The target is the small subunit of nitrite reductase (NAD(P)H) from Alteromonadales.

Target sequence: MSTEQNWTDICHFNDLVDNSGVCALVKEQQVAIFKVLEKGQAHFYAISNWDPIGKANVLYRGLIGSVADKTVIISPLYKQRYCLTSGECLDDEARKVSVYDVRVEGDKVQLAVA

Starting antibody Fv, numbered sequentially along each chain: VH: EVQLVESGGGLVQPGGSLRLSCSASGFTFSDYDMHWVRQVPGKGLVWISFTFFDGSASAYADSVRGRFIISRDNAKNTLYLEMNNLRGEDTAVYYCAREVDGAFDWGQGTLVTVSS VL: DIQLTQSPDSLAVSLGERATINCKSSQSLYLSERKENALNWYQQRPGQPPRLLIHWASNRASGVPDRFSGSGFGTDFTLTITSLQAEDVAIYYCQQDYMWQFTFGQGTKLEIK

Here is the predicted structure of the unmutated complex.
Amino acid sequence: MSTEQNWTDICHFNDLVDNSGVCALVKEQQVAIFKVLEKGQAHFYAISNWDPIGKANVLYRGLIGSVADKTVIISPLYKQRYCLTSGECLDDEARKVSVYDVRVEGDKVQLAVA
Amino acid sequence: EVQLVESGGGLVQPGGSLRLSCSASGFTFSDYDMHWVRQVPGKGLVWISFTFFDGSASAYADSVRGRFIISRDNAKNTLYLEMNNLRGEDTAVYYCAREVDGAFDWGQGTLVTVSS
Amino acid sequence: DIQLTQSPDSLAVSLGERATINCKSSQSLYLSERKENALNWYQQRPGQPPRLLIHWASNRASGVPDRFSGSGFGTDFTLTITSLQAEDVAIYYCQQDYMWQFTFGQGTKLEIK
């Protein structure tokens, strides 16, 4: 049987601000976690906080937007857009950020870090 | 030649609404982030809002958030600012600006006066 | 929020002389990957919209005479106008766009003495 992921409690579901991000430190990794309202429903995304183009831990402070059906985060340093689902940079196909599994279990937001 | 021409300014009562337009020509409008900046007569420049080149994201100064809506129509080469619940402190010349690598190219401005 | 404070608020300088305008930022404007400072200077003549003079702290915009120069790093920036001419009467603004904050200095009014 497959090994189960290690889930870490981050915060209560209601502790996150709509359409914004926070930074969590889990297993020495900075993870940006976003609560995004889409069509009246909350969706949660998690990516590395490290901006590989800007070379700084700033992605949690980015602007949330959309391009076609993709929800993106727009870096505050150089305005490049990262897809919150795939981690791919829409503005530079050679660049990608790590994406983490995030879920709501009960009323807790949980993050899986390998 | 790059041209930005603002229109839609005028006199409006407090609590009223106005919609500003900025017609762009002389460049590929859909390649550039666009901004609104205002200037109270005799005073300094104050940034208001921007929208990304494709309209995928927008940001606002705290003083206008929730009252002003920036938008763009790339098919018509036009930037808009919908201004609602206007107050006396919103009286200013409003400039449309094109961002080029972090700097602004400016239109001529349109005056909005909010007065009883 | 990042604040830009210019000094002086106004300045009177004789024709042909040097004018110096300072801009101080409450936070560093240095972008390490680009190796540039996110600070611009604009000139606004009476009754006109602003015009870009200096880009990235020190780069003259196209069509700007070489008597205008910019310098500085991090939090401290200077606009220098040598050989002052009558058409240089204007208000000068510094501006920054670091971290989604698009703010202007309060302006410096330059007059002929």
């Amino acid at each position: 049987m497959s090994t189960e992921q290690n889930w870490t409690d981050i915060c209560h579901f209601n502790d996150l601000v709509d359409n914004s991000g926070v930074c969590a430190l889990v297993k020495e990794q900075q993870v940006a976690i976003f609560k995004v309202l889409e069509k009246g429903q909350a969706h949660f995304y998690a990516i590395s906080n490290w901006d590989p183009i800007g070379k700084a831990n700033v992605l949690y402070r980015g602007l949330i937007g959309s391009v076609a059906d993709k929800t993106v985060i727009i870096s505050p340093l150089y305005k490049q857009r990262y897809c919150l689902t795939s981690g791919e940079c829409l503005d530079d196909e050679a660049r990608k950020v790590s994406v983490y599994d995030v879920r709501v279990e009960g009323d807790k937001v949980q993050l899986a870090v390998a | 030649e790059v041209q930005l021409v603002e229109s839609g300014g005028g006199l409006v009562q407090p609590g009223g609404s106005l919609r500003l337009s900025c017609s762009a020509s002389g460049f590929t409008f859909s390649d550039y982030d666009m901004h609104w900046v205002r200037q109270v007569p005799g005073k300094g420049l104050v940034w208001i809002s921007f929208t990304f080149f494709d309209g995928s994201a927008s940001a606002y100064a705290d003083s206008v958030r929730g009252r002003f809506i920036i938008s763009r129509d790339n098919a018509k080469n036009t930037l808009y600012l919908e201004m609602n619940n206007l107050r006396g402190e919103d009286t200013a010349v409003y400039y449309c600006a094109r961002e080029v690598d972090g700097a602004f190219d400016w239109g001529q401005g349109t005056l909005v006066t909010v007065s009883s | 929020d990042i604040q830009l404070t210019q000094s002086p608020d106004s300045l009177a300088v004789s024709l042909g002389e040097r004018a110096t305008i300072n801009c101080k930022s409450s936070q560093s404007l240095y972008l390490s990957e680009r190796k540039e400072n996110a600070l611009n200077w604009y000139q606004q003549r009476p009754g006109q919209p602003p015009r870009l003079l200096i880009h990235w702290a020190s780069n003259r915009a196209s069509g700007v005479p070489d008597r205008f120069s910019g310098s500085g790093f991090g939090t401290d920036f200077t606009l220098t106008i040598t050989s002052l001419q009558a058409e240089d009467v204007a208000i000068y603004y510094c501006q920054q766009d670091y971290m989604w904050q698009f703010t202007f200095g309060q302006g410096t009014k330059l007059e002929i003495k």

Every structure and every effect on binding that follows comes from a prediction model, so these are plausible guesses and nothing has been measured.

## VL 32, 33 and 100

We begin in VL, with isoleucine in place of Ser32, glutamine in place of Glu33 and methionine in place of Trp100. Predicted binding is much stronger, and this variant becomes the parent.

In CDR-L1, Ser32 only grazes target Tyr78, and isoleucine finds no lasting contact. Glu33 lies against target Lys55 and Tyr78, whereas glutamine turns to Leu77. In CDR-L3, methionine keeps the tryptophan's contacts with target Ile74, Pro76 and Lys79 but gives up Leu63 and Ser75, while VH Ala57 settles onto Leu63. A slimmer, flexible side chain may let the surfaces fit better, but we cannot credit any single mutation.

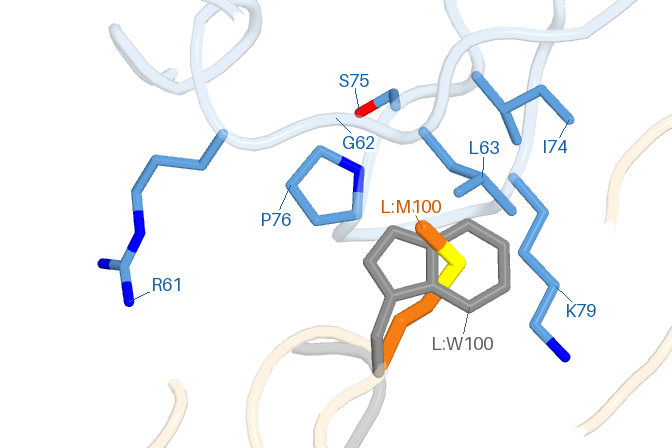
Methionine in place of VL Trp100 near target Leu63, Ile74, Pro76 and Lys79, with the old side chain gray, the new one orange and target residues blue. Dashes in these pictures mark polar contacts in a single prediction; some don't hold up in repeat predictions, and the text doesn't count them.

## VH 33, 50 and 99

Now take tyrosine in place of VH Asp33, arginine in place of VH Phe50 and tyrosine in place of VH Glu99. The calculation strongly disfavors this variant.

In the parent, both acids form salt bridges with target Lys79, and Phe50 rests on target Leu63. The variant has no reliable pose, so its contacts are unknown. Plausibly, it suffers from removing the lysine's partners while putting a charge beside a hydrophobic residue.

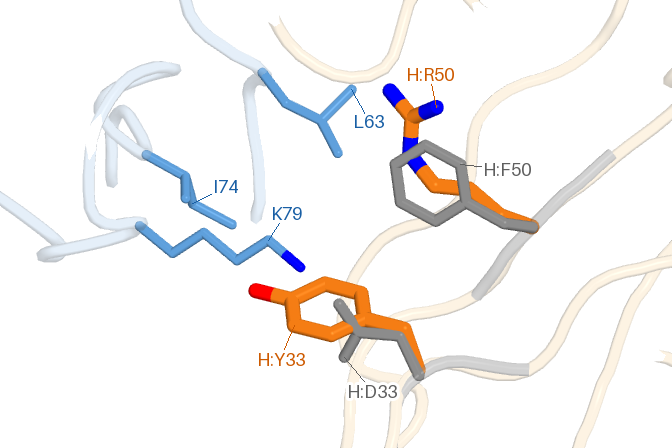
Tyrosine in place of VH Asp33 and arginine in place of VH Phe50, overlaid on the parent's pose near target Leu63, Ile74 and Lys79.

## VH 33

With glycine in place of VH Asp33, in CDR-H1, predicted affinity is far lower.

The salt bridge to target Lys79 disappears, and glycine has no side chain to offer instead. VH Glu99 is still present, so that acid apparently cannot make up for the loss.

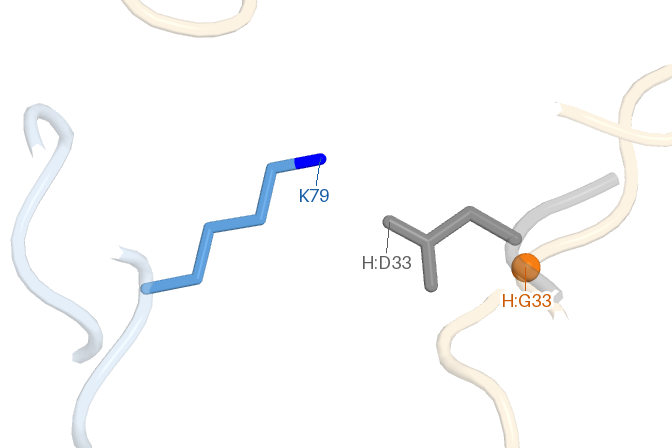
Glycine in place of VH Asp33, beside target Lys79.

## VH 52

We move to CDR-H2 and put tyrosine in place of VH Phe52. The modelled interaction gets much weaker.

Phenylalanine sits against target Ile74 and Lys79. Tyrosine keeps both, reaches Arg81 and hydrogen-bonds to the Lys79 backbone, while VH Ala59 closes onto target Leu63. These contacts do not explain the result. Burying a hydroxyl may cost more than its bond repays, and an added hydrogen bond is no guarantee of improvement.

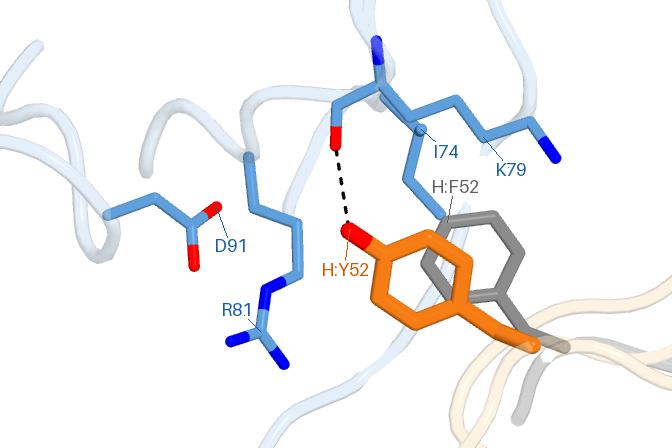
Tyrosine in place of VH Phe52, among target Ile74, Lys79, Arg81 and Asp91.

## VH 52, 53 and 58

This variant combines tyrosine in place of VH Phe52 with leucine in place of both VH Phe53 and VH Ser58. Predicted binding is far weaker than the parent's.

Phe53 only brushes target Arg81, and Ser58 only brushes target Leu63. No trustworthy pose emerges to show what the leucines do. The tyrosine is heavily disfavored alone, so all we learn is that they do not rescue it.

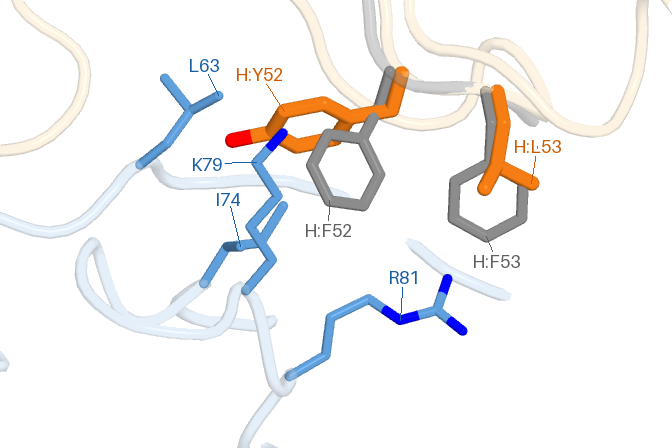
Tyrosine in place of VH Phe52 and leucine in place of VH Phe53, overlaid on the parent's pose near target Leu63, Ile74, Lys79 and Arg81.

## VH 50 and 99, VL 31

Consider isoleucine in place of VH Phe50, glycine in place of VH Glu99 and tyrosine in place of VL Leu31. Predicted affinity drops a long way.

The mutations remove the ring on target Leu63 and the CDR-H3 acid at target Lys79, and enlarge a residue that just reaches target Leu77. The model cannot place this variant with confidence. The lost salt bridge is a reasonable suspect, though it is not isolated here.

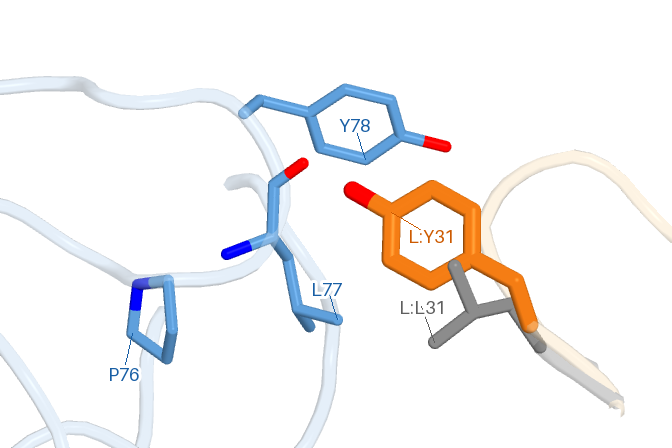
Tyrosine in place of VL Leu31, overlaid on the parent's pose near target Pro76, Leu77 and Tyr78.

## VL 31

Valine in place of VL Leu31 is disfavored by the calculation.

Both side chains make only glancing contact with target Leu77, so the contacts give no explanation. Perhaps the shorter, beta-branched valine supports the shape of CDR-L1 less well.

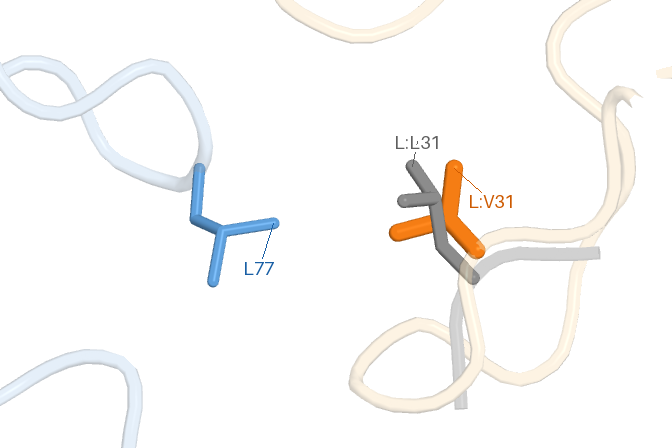
Valine in place of VL Leu31, next to target Leu77.

## VH 53 and 59, VL 31

Here we have tyrosine in place of VH Phe53, leucine in place of VH Ala59 and phenylalanine in place of VL Leu31. The modelled interaction becomes far weaker.

Each position goes from a marginal contact to a fuller one. Tyr53 hydrogen-bonds to target Arg81, Leu59 presses on target Leu63, and Phe31 covers target Leu77 and Tyr78. Nothing there accounts for the decline. The added bulk may strain the fit, but we cannot say where.

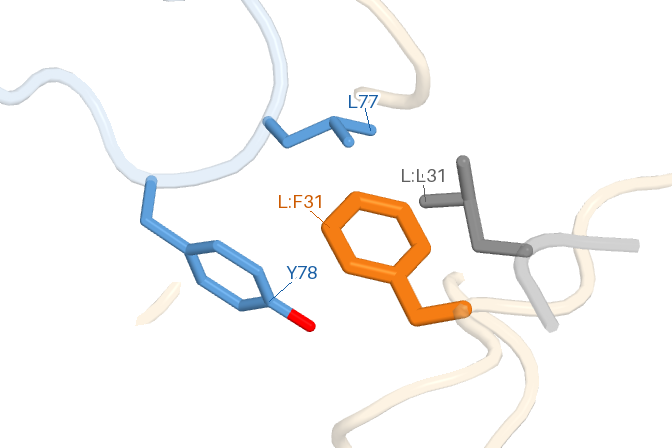
Phenylalanine in place of VL Leu31, with target Leu77 and Tyr78.

## VH 33 again

What about asparagine in place of VH Asp33? Predicted binding is weaker.

Asparagine has nearly the shape of aspartate but no charge, and the salt bridge to target Lys79 fades to a faint touch. The penalty is smaller than with glycine. Together, those variants suggest that the charge matters and that a side chain of this size has some value of its own.

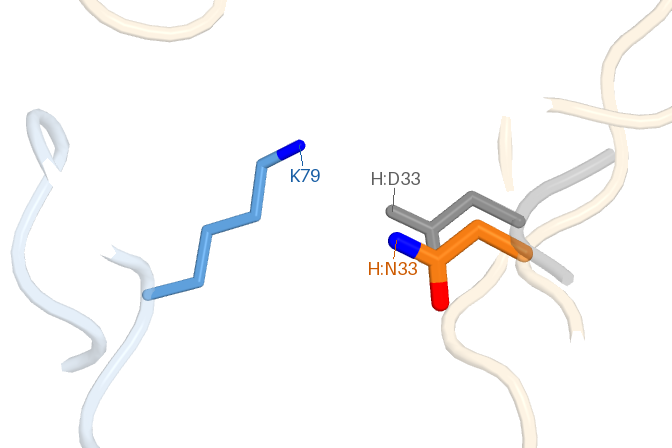
Asparagine in place of VH Asp33, beside target Lys79.

## VH 53

With tryptophan in place of VH Phe53, predicted affinity is higher, and we carry this variant forward as the parent.

Where phenylalanine scarcely reaches target Arg81, the larger indole lies against it. A broad, electron-rich ring suits arginine's flat, positively charged end, and that added contact is the likely source of the gain.

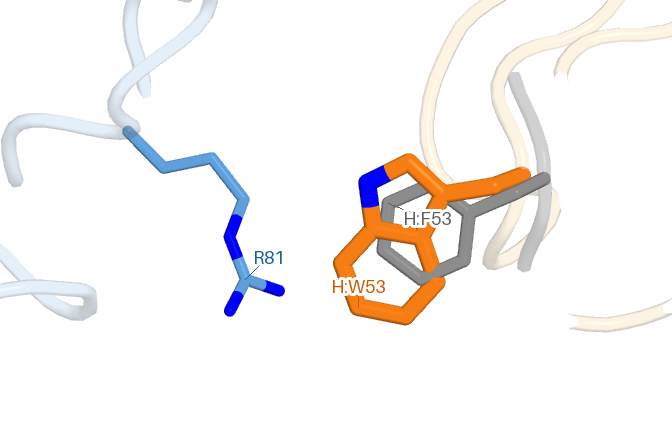
Tryptophan in place of VH Phe53, with target Arg81.

## VH 53, VL 34 and 98

Next come tyrosine in place of VH Trp53, leucine in place of VL Arg34 and phenylalanine in place of VL Tyr98. This combination is heavily disfavored by the calculation.

Tyr53 trades packing on target Arg81 for a hydrogen bond, and VH Phe52 loses the contact it has with that arginine in the current parent. Leu34 stays on target Tyr78 but lacks Arg34's hydrogen bond to the target Leu77 backbone. Neither ring at VL 98 holds a stable contact. The losses at Arg81 and Leu77 could both contribute.

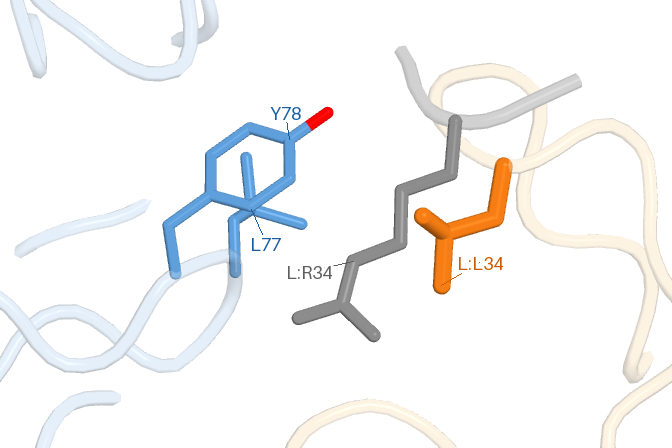
Leucine in place of VL Arg34, with target Leu77 and Tyr78.

## VH 56 and 57, VL 100

We try tyrosine in place of VH Ser56, arginine in place of VH Ala57 and phenylalanine in place of VL Met100. The modelled interaction gets weaker.

The antibody adopts a different pose. In the parent, Ser56 makes a backbone-to-backbone hydrogen bond with target Ser66, and Ala57 sits on target Leu63. Now Tyr56 bonds to the backbone of target Ile53 and leans on Tyr78, while Arg57 bonds to the Tyr78 backbone and forms a salt bridge with target Asp91. Phe100 keeps target Lys79 but loses Ile74 and Pro76. The new polar contacts apparently do not repay the loss of the original fit.

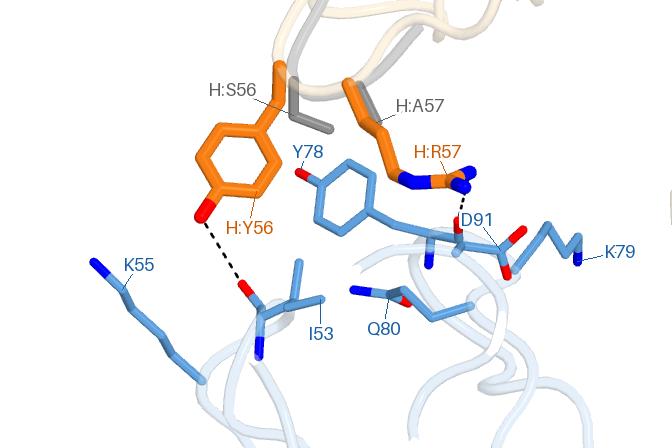
Arginine in place of VH Ala57 and tyrosine in place of VH Ser56, with the parent overlaid on the new pose near target Ile53, Tyr78 and Asp91.

## VH 52 again

Lysine in place of VH Phe52 makes predicted binding much weaker.

The parent's ring nestles among target Ile74, Lys79 and Arg81, and the variant has no dependable pose. Lysine would bring a positive charge into an already positive patch. Since tyrosine is also disfavored, this position seems to prefer a wholly nonpolar ring.

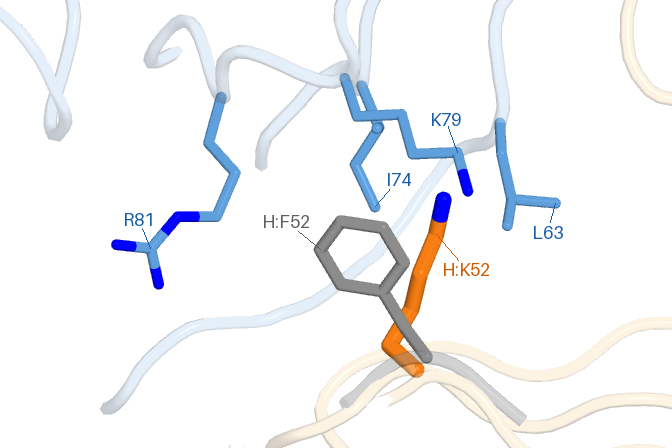
Lysine in place of VH Phe52, overlaid on the parent's pose near target Leu63, Ile74, Lys79 and Arg81.

## VH 33, 50 and 53

Take tryptophan in place of VH Asp33, isoleucine in place of VH Phe50 and glutamine in place of VH Trp53. Predicted affinity falls sharply.

This removes a salt bridge to target Lys79 and the rings on target Leu63 and Arg81, and the model settles on no convincing pose. The single mutations at VH 33 and 53 make both positions likely contributors, while the share of Phe50 remains unknown.

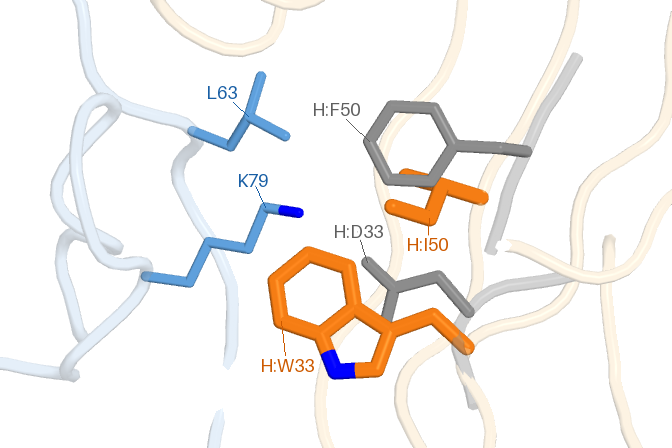
Tryptophan in place of VH Asp33 and isoleucine in place of VH Phe50, with target Leu63 and Lys79.

## VL 98

With phenylalanine in place of VL Tyr98, predicted binding is essentially unchanged, and we keep the parent.

Tyrosine has no persistent target contact here, and phenylalanine merely skims target Arg61. The hydroxyl appears dispensable.

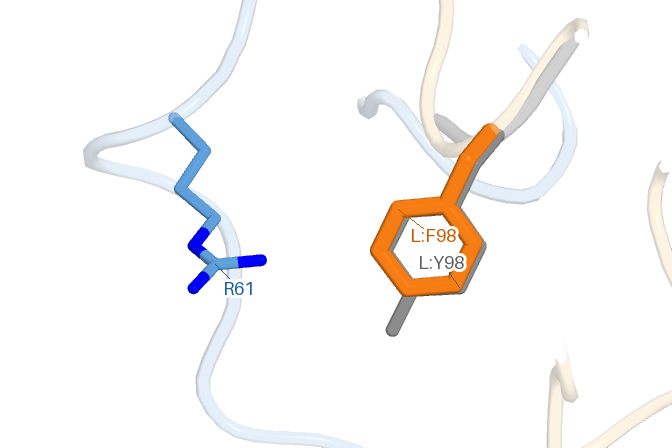
Phenylalanine in place of VL Tyr98, near target Arg61.

## VL 34

For leucine in place of VL Arg34 alone, predicted affinity is lower.

Leucine preserves the packing on target Tyr78, and VL Gln33 gains contact there too, but the hydrogen bond to the target Leu77 backbone is gone. That bond is probably what makes arginine preferable. The decline is smaller than in the earlier combination, and the VL 98 mutation is neutral alone, which suggests that replacing VH Trp53 adds to the penalty there.

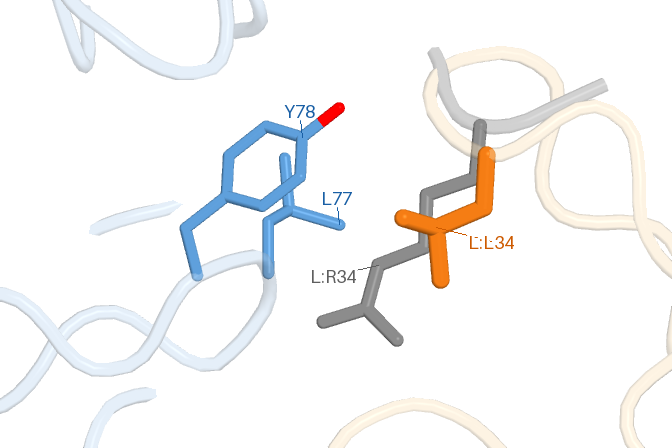
Leucine in place of VL Arg34, beside target Leu77 and Tyr78.

## What this target wants

The best design carries VH Trp53 and VL Ile32, Gln33 and Met100. Its predicted binding is much stronger than that of the starting antibody, with moderate confidence in the interface.

Final sequence: VH: EVQLVESGGGLVQPGGSLRLSCSASGFTFSDYDMHWVRQVPGKGLVWISFTFWDGSASAYADSVRGRFIISRDNAKNTLYLEMNNLRGEDTAVYYCAREVDGAFDWGQGTLVTVSS VL: DIQLTQSPDSLAVSLGERATINCKSSQSLYLIQRKENALNWYQQRPGQPPRLLIHWASNRASGVPDRFSGSGFGTDFTLTITSLQAEDVAIYYCQQDYMMQFTFGQGTKLEIK

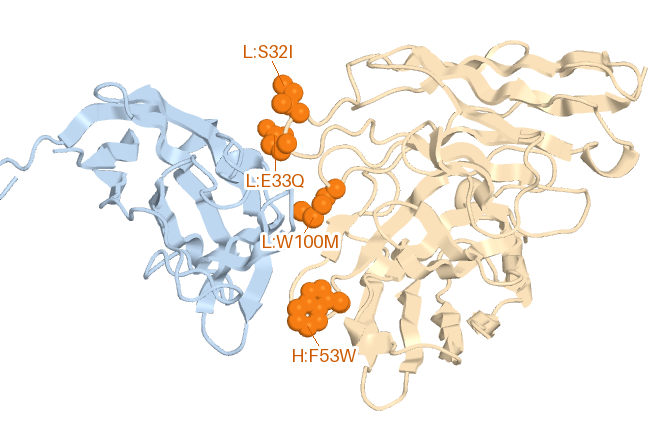
The final complex, with the target pale blue, the antibody pale orange and side chains that differ from the start as orange spheres.

Around target Lys79 and Arg81, the predictions favor acids and aromatic rings: aspartate at VH 33, phenylalanine at VH 52 and tryptophan at VH 53. VH Glu99 and Asp54 also form salt bridges, to Lys79 and Arg81 respectively, and VH Phe50 and Ala57 cover target Leu63 while VH Ser56 pairs with the target Ser66 backbone. None of these is tested alone.

Along the target loop from Pro76 to Tyr78, the predictions favor VL Arg34, with its hydrogen bond to the backbone, and leucine over valine at VL 31. VL Gln33, Met99 and Met100 also pack along this loop, though their individual worth is unresolved. VL 98 accepts tyrosine or phenylalanine.

The calculations argue against neutralizing VH Asp33, putting a hydroxyl or positive charge at VH 52, and exchanging VL Arg34 for a purely hydrophobic side chain. They also caution against adding bulk at several positions at once, since more contacts here often come with weaker predicted binding.